The target is the DUF7689 domain-containing protein from Chloroflexota.

Target sequence: MDSQRERYFPNLIRGQYQDTSSEDPFYNCIAWSVGDESRWWQPSGRAEHYWPPGFPIDDYSVNTLVAVFQQFGFELCETADLDQGYEKIAVYASPDRDYAHTARQLVDGRWASKMGEWEDIEHDTVDVLEGQTYGTAQTFLHRPTDGE

Starting binder, a 94-residue minibinder: GRRRSAASRRARRLEAAMLDLFDQMIEMAREEGLDEIVELLEEMRSASPSERERKLAELEDLLRTRRDLPPYYHIFFFILFRRVNKYNRDARRQ

The two are predicted to dock like this:
């Protein structure tokens, strides 16, 4: 058990999450939220990081990330509730509305998160990863699932 | 005046948030015995904004070449980039 993970994510309580395996850490949670499994997305200005053209580098505001996701067909929605026929993401942010993490909703209403290079986890609610590290799940977006 | 007071409070808040994260990451690196990373973070903590940006690139390259690092470092490195960028952007606007 990695006690440092629980130190930085205080709501990680046994029975409320399950580790899953990830074969390749070449991409992060933001990339994964839009289906990109080949690149690390971050507006850092570094050549190793991808950020879509037309969006400012060194801008980590939730509003900018929402605009990026809207290019991929996502729209804001009000709750974490499971919406039949939609896929949903949650954006975690500090009180200043700077994001640090995104999670994808599973078909059963639980959530999956890529936590840097840690093993991926599935967690019962968005609250499980809230804390000082990621902030709170303040913003939700959804888009229709193709053929579903 | 009011303009100077608000800008000063914002700058101090952003600086405190950035320096607090540097302190947290330095402590994490010390606990793991990662002396080279500790040294670089300490240099960054006291560096000018432009030197800090250059050293962020060095830190990322170092973390990428060190495959023995704890996996949570990339989470905190993401947040560090964010806080450094926000502080530097505010400083340029002032």
């Amino acid at each position: 058990m990695d006690s440092q993970r629980e130190r930085y994510f205080p709501n990680l309580i046994r029975g409320q999450y399950q580790d899953t395996s990830s074969e390749d850490p070449f991409y992060n949670c933001i990339a994964w939220s839009v289906g990109d499994e080949s690149r690390w997305w971050q507006p850092s200005g570094r050549a190793e990081h991808y950020w879509p053209p037309g969006f400012p580098i060194d801008d980590y505001s939730v509003n900018t990330l929402v605009a990026v996701f809207q290019q991929f067909g996502f729209e804001l929605c009000e709750t974490a509730d499971l919406d039949q026929g939609y896929e949903k993401i949650a954006v975690y942010a500090s009180p200043d509305r700077d994001y640090a993490h995104t999670a994808r909703q599973l078909v059963d209403g639980r959530w999956a998160s890529k936590m840097g290079e840690w093993e991926d986890i599935e967690h019962d609610t968005v609250d499980v990863l809230e804390g000082q590290t990621y902030g709170t799940a303040q913003t939700f977006l959804h888009r229709p699932t193709d053929g579903e | 005046g009011r303009r100077r007071s608000a800008a000063s409070r914002r700058a101090r808040r952003l600086e405190a948030a950035m320096l607090d994260l540097f302190d947290q990451m330095i402590e994490m690196a010390r606990e793991e015995g990662l002396d080279e990373i500790v040294e670089l973070l300490e240099e960054m903590r006291s560096a000018s904004p432009s030197e800090r940006e250059r050293k962020l690139a060095e830190l990322e390259d170092l973390l990428r070449t060190r495959r023995d690092l704890p996996p949570y470092y990339h989470i905190f490195f993401f947040i560090l980039f964010r806080r450094v960028n926000k502080y530097n952007r505010d400083a340029r606007r002032q």

Both the structures and the binding verdicts below were computed, the verdicts from the modelled interfaces, and nothing was measured.

The first mutant carried E60H, I75V and F78W, and was predicted to bind the target far less avidly than the incumbent, the starting binder, which therefore stayed in place. E60, on the binder's third helix, had formed a salt bridge with the target's R46; H60 kept only a slight contact with the target's E117. On the fourth helix, V75 kept the target's M115 and Y134 but lost F9 and W118. W78 exchanged a pocket of I30, Q42, Y60, Y99 and A100 for W40, Q42 and H49, and the whole pose shifted. Tryptophan's extra bulk may have been hard to fit where phenylalanine had sat, though the three mutations cannot be separated.

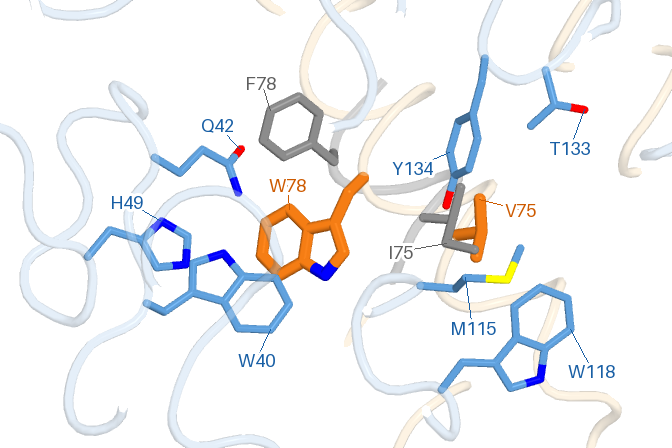
Binder mutations F78W and I75V, with the old side chains in gray, the new ones in orange and target residues including W40, Q42, H49 and W118 in blue. Only one of the repeated predictions is pictured each time, with dashes for its possible hydrogen bonds; the description keeps to bonds found in a majority of the models.

The next mutant combined R64Y, R82W and R92H, which in the model seemed to diminish affinity severely, so the incumbent was kept. In the incumbent, all three arginines met the target: R64 paired with E48, R92 paired with D58, and R82 packed on Y60 and D98 while its side chain hydrogen-bonded to the backbone of D98 and Y99. The mutant's placement was too uncertain to read new contacts from. One plausible reason is the loss of positive charge beside these acidic target residues.

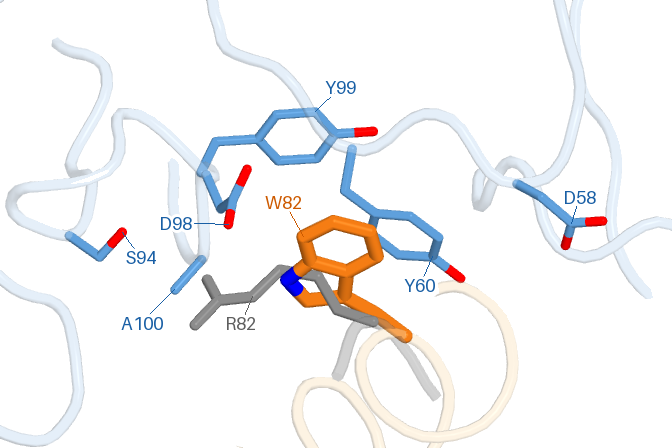
Binder mutation R82W, near target residues D58, Y60, D98 and Y99.

Introduced into the incumbent, E31Y, A57L, D61N and Y72L together produced a large predicted loss in binding, and the incumbent stood. E31, on the first helix, had paired with the target's R7; Y31 packed on Q4 instead. D61, on the third helix, had paired with R46, and N61 made no lasting contact. Nor did L57, where A57 had only grazed R46. L72 gave up the target's W118 but kept Q4 and added R5, Y8 and F9. The likeliest cost was the two lost salt bridges, since neither tyrosine nor asparagine carries a charge.

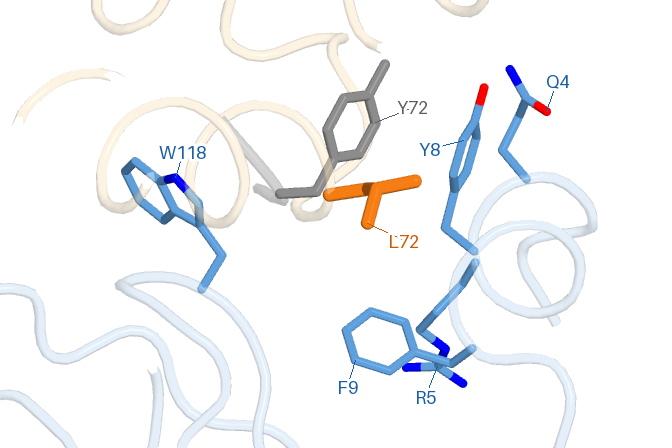
Binder mutation Y72L, near target residues Q4, R5, Y8, F9 and W118.

The binder was then altered by F81R, R82V and N85K, all on the fourth helix. Its predicted grip on the target was thereby greatly tightened, and this mutant became the incumbent. F81 had packed on the target's S44 and R46. R81 packed on S44 and Y60, hydrogen-bonded through its side chain to the backbone of S44, and formed a salt bridge with D58. V82 gave up R82's hydrogen bonds but still packed on Y60 and D98. K85 kept N85's packing on D58 and added a salt bridge. Two new positive charges facing an acidic residue probably helped, though no single mutation can claim the gain.

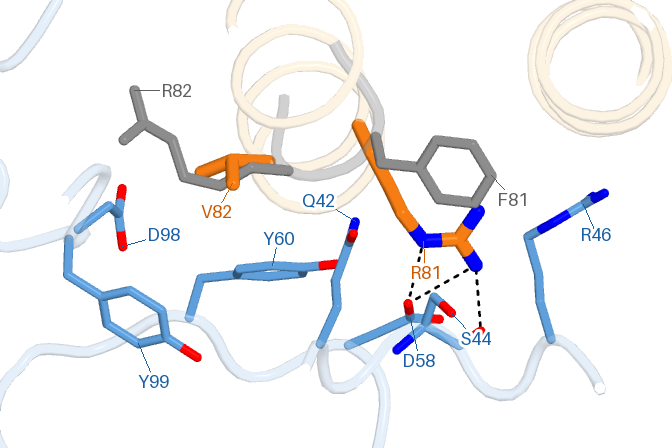
Binder mutations F81R and R82V, near target residues Q42, S44, R46, D58, Y60, D98 and Y99.

Relative to this new incumbent, R9A, L21R and F76M were predicted to weaken the association with the target, by a plain margin, so they were not carried forward. Position 9, on the first helix, touched nothing before or after. R21, also on the first helix, gained a side-chain hydrogen bond to the backbone of the target's Q132. M76, on the fourth helix, still packed on Y8 and T133, as F76 had. The contacts at the mutated positions do not explain the loss.

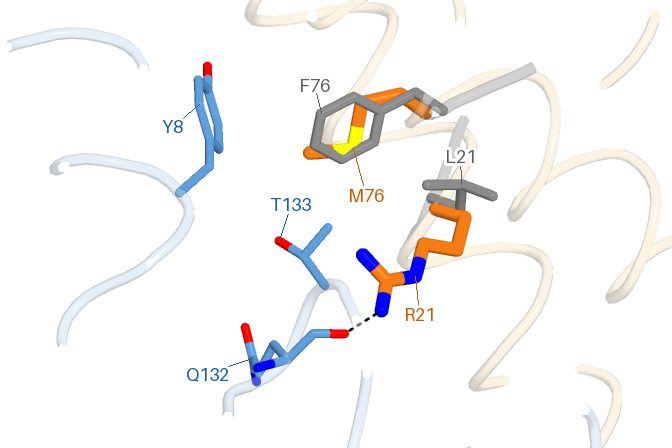
Binder mutations F76M and L21R, near target residues Y8, Q132 and T133.

The mutant with R64A, F76P and R81Y was expected to bind far less avidly than the incumbent, which remained unchanged. A64 lost R64's packing on the target's E48. P76 kept Y8 but lost T133. Y81 still packed on Y60, but the salt bridge with D58 and the hydrogen bond to S44 were gone. Tyrosine cannot replace arginine's charge, which may be part of the reason.

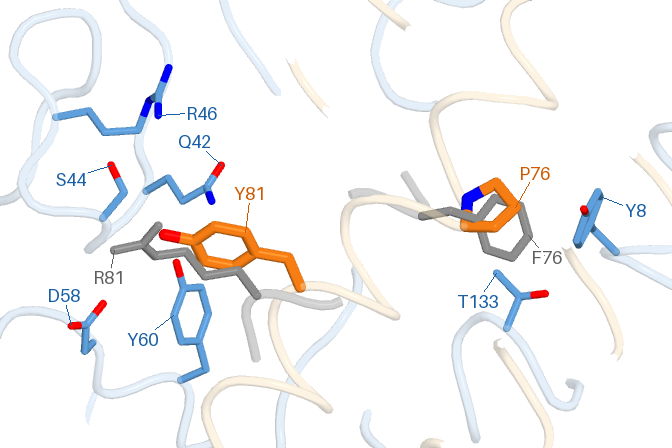
Binder mutations R81Y and F76P, near target residues Y8, Q42, S44, R46, D58, Y60 and T133.

D61E, P71V and F76R, tried together, seemed to diminish computed affinity severely, and the incumbent was retained. In it, D61 paired with the target's R46, P71 packed on E117 and W118 and shared a backbone-to-backbone hydrogen bond with E117, and F76 packed on Y8 and T133. The mutant had no dependable placement, so its own contacts are unknown. D61E preserved the negative charge; a more likely difficulty was F76R, which put a charge where an aromatic ring had packed.

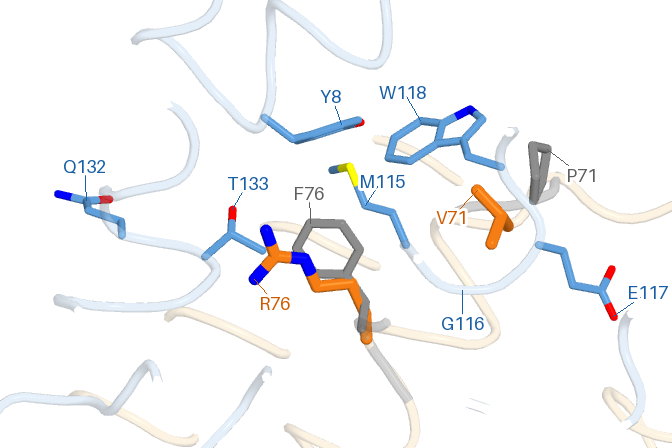
Binder mutations P71V and F76R, laid onto the earlier design's pose, near target residues Y8, E117, W118 and T133.

Introduced into the incumbent, E31V, R64E and K85E produced a large predicted loss in binding and went no further. E31 had paired with the target's R7, R64 had packed on E48, and K85 had paired with D58. Again the model gave no trustworthy placement. Charge offers a simple inference: V31 could not pair with R7, while E64 and E85 would bring negative charge towards E48 and D58, which are negative themselves.

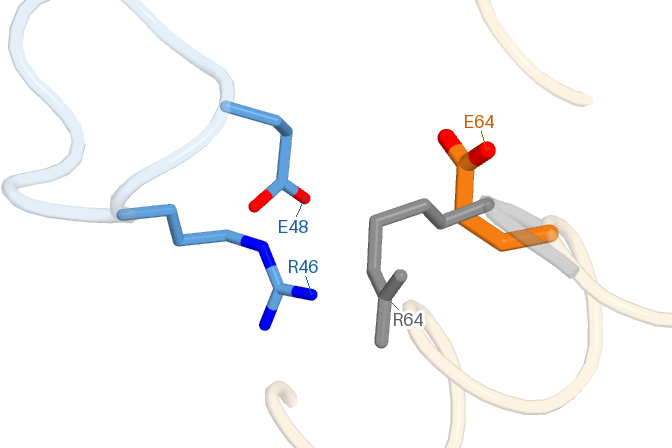
Binder mutation R64E, laid onto the earlier design's pose, near target residues R46 and E48.

The binder was altered next by M28E, R64I, Y72K and F78I. Its predicted grip on the target was thereby greatly loosened, and the incumbent held its place. M28, on the first helix, had packed on the target's Y8; Y72 had packed on Q4, Y8 and W118; F78 had packed on I30, Q42, Y60 and Y99. No reliable new contacts could be read. Placing charges at 28 and 72, where the side chains had mainly packed, may have been costly.

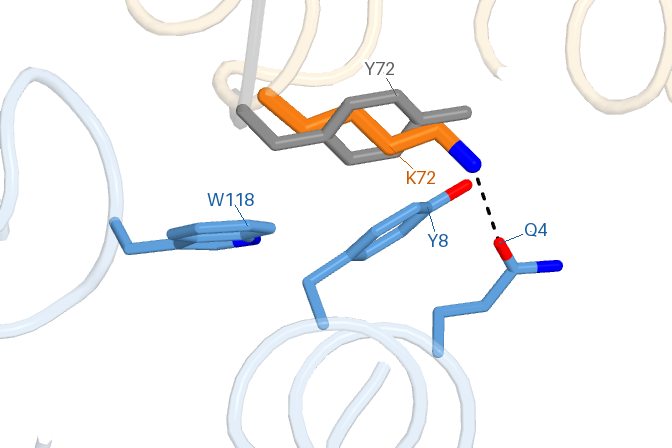
Binder mutation Y72K, near target residues Q4, Y8 and W118.

Relative to the incumbent, S48D, Y72I and F76L were predicted to leave the association with the target about as it was, so the incumbent was not replaced. Position 48, in a loop, made no contact either way. I72 kept the target's Y8 and W118 but lost Q4, and L76 kept Y8 but lost T133. Both new side chains are still greasy, which may be why the change was tolerated.

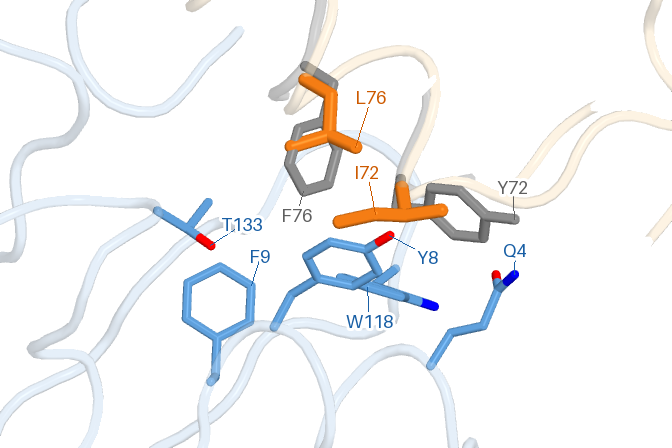
Binder mutations Y72I and F76L, near target residues Q4, Y8, F9, W118 and T133.

The mutant with R13K, P71S, I79V and R89E was predicted to bind far less avidly than the incumbent, which was kept. K13, on the first helix, lost R13's salt bridge with the target's D96, although the neighboring R10 formed one. S71 kept E117 but lost W118. V79 made only weak contact with A100 and T133, where I79 had packed. R89's side chain had hydrogen-bonded to the backbone of D58; E89 made no contact. An acid in this acidic neighborhood is a likely liability.

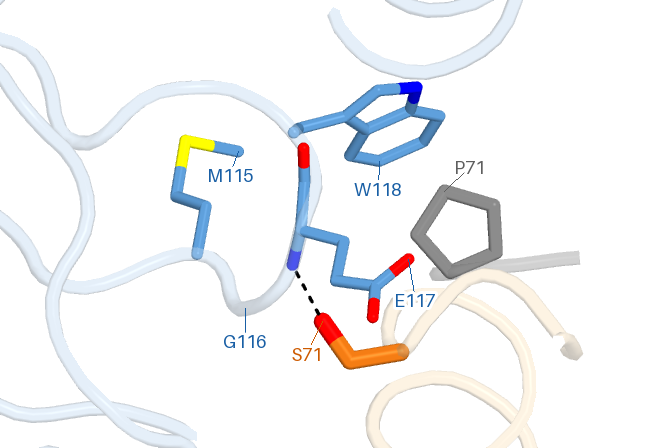
Binder mutation P71S, near target residues M115, G116, E117 and W118.

Y72M, F78S and R81N seemed to diminish affinity severely in the model, and the incumbent stayed. M72 kept the target's Q4 and Y8 and exchanged W118 for F9. S78 lost all of F78's contacts, and N81 retained only faint ones with Q42 and Y60. Serine is probably too small and polar to replace phenylalanine's packing, but N81's lost salt bridge with D58 could matter as well.

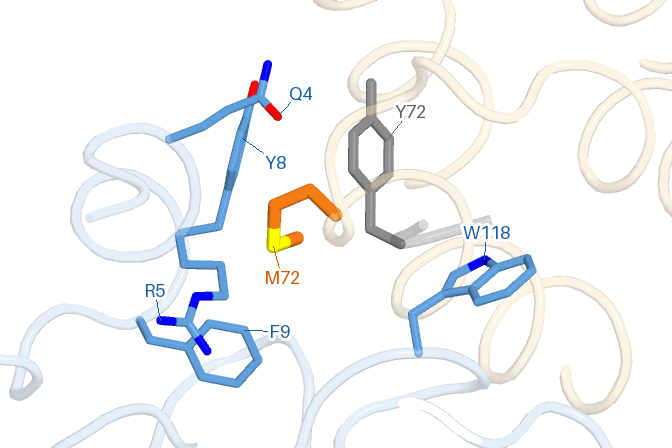
Binder mutation Y72M, near target residues Q4, R5, Y8, F9 and W118.

Introduced into the incumbent, L21R, A57N, Y72I and Y73F produced a plain predicted gain in binding, and this mutant became the incumbent. R21 only grazed the target's Q132. N57, on the third helix, packed on R46, which A57 had barely met. I72 kept all of Y72's partners: Q4, Y8 and W118. Position 73 touched nothing before or after. The better contact at 57 may have contributed, but the gain belongs to the set.

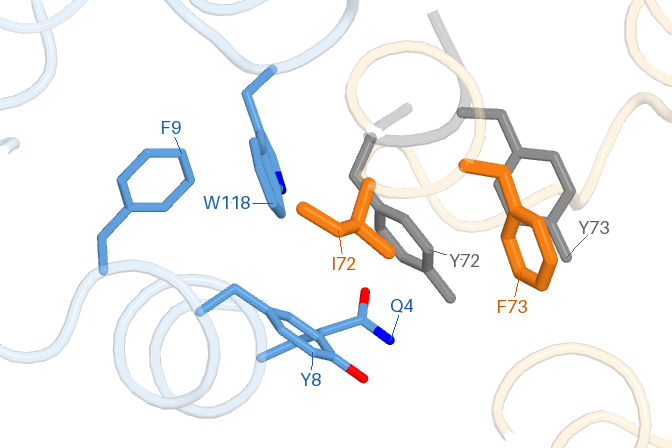
Binder mutations Y72I and Y73F, near target residues Q4, Y8, F9 and W118.

The binder was altered by M28I, N57Q and P71D. Its predicted grip on the target was thereby plainly loosened, and the incumbent was left as it was. I28 still packed on the target's Y8. Q57 exchanged packing on R46 for a hydrogen bond to it. D71 kept W118, adding a hydrogen bond, but lost M1 and E117 and sat close to E119. That proximity of like charges is a plausible cost.

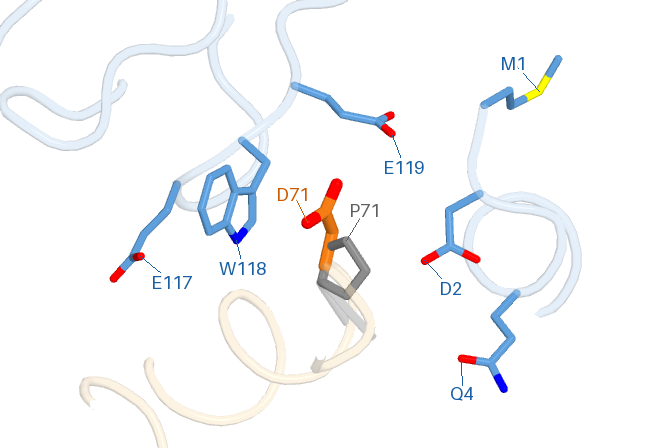
Binder mutation P71D, near target residues M1, D2, Q4, E117, W118 and E119.

Relative to the incumbent, A6E, M44I and I79L were not predicted to alter the association with the target appreciably, and the incumbent was kept. Positions 6 and 44, on the first and second helices, made no contact before or after. L79 kept I79's packing on the target's T133 and added A100. Leucine and isoleucine are similar in size and greasiness, which fits the small effect.

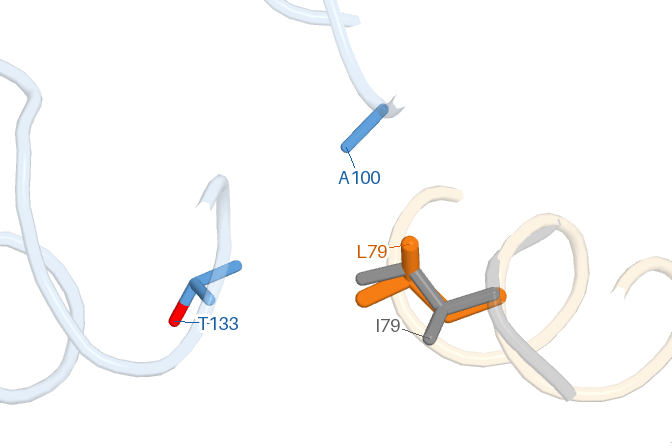
Binder mutation I79L, near target residues A100 and T133.

The best design overall was therefore the one carrying F81R, R82V and N85K, then L21R, A57N, Y72I and Y73F. It was predicted to bind far better than the starting binder.

Final binder: GRRRSAASRRARRLEAAMLDRFDQMIEMAREEGLDEIVELLEEMRSASPSERERKLNELEDLLRTRRDLPPIFHIFFFILRVRVKKYNRDARRQ

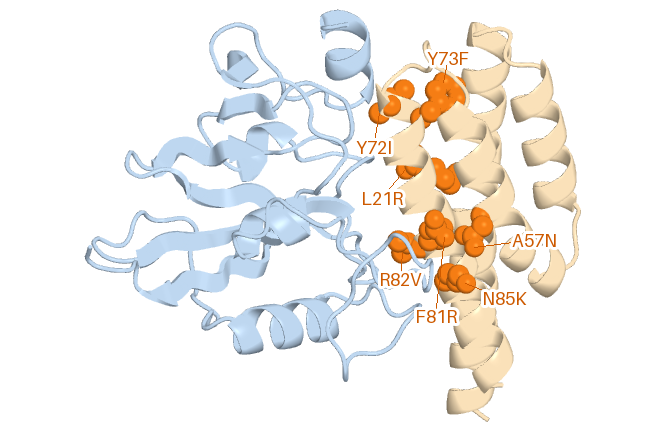
The whole final complex, with the target in pale blue, the binder in pale orange and the side chains that differ from the start as orange spheres.

The predictions favor a binder whose fourth helix carries most of the interface. Along it, F76 and F78 should stay greasy: F78 packs on the target's Q42, Y60, Y99 and A100, and every set that replaced it, with W, I or S, fared far worse. At 76, leucine was tolerated in one set, while sets with methionine, proline or arginine lost ground. Position 72 accepted isoleucine against Q4, Y8 and W118; the set with lysine did badly, but so did those with leucine and methionine, so greasiness alone is no guarantee. Proline is the safest choice at 71, and isoleucine or leucine at 79.

The target's acidic patch, D58, D59, D96 and D98, calls for positive side chains: K85, K86, R89 and R13 all pair with it in the final model. R81 suits the neighboring Q42, S44 and Y60, while V82 packs well on Y60 and D98. Acids facing this patch are best avoided.

Around the target's R7 and R46 the preference reverses. E31, E60 and D61 supply negative charge, and N57 adds packing on R46. R64 answers E48, and all four sets that changed it fared far worse. Because mutations were always tested in groups, these are preferences to test one at a time, not settled rules.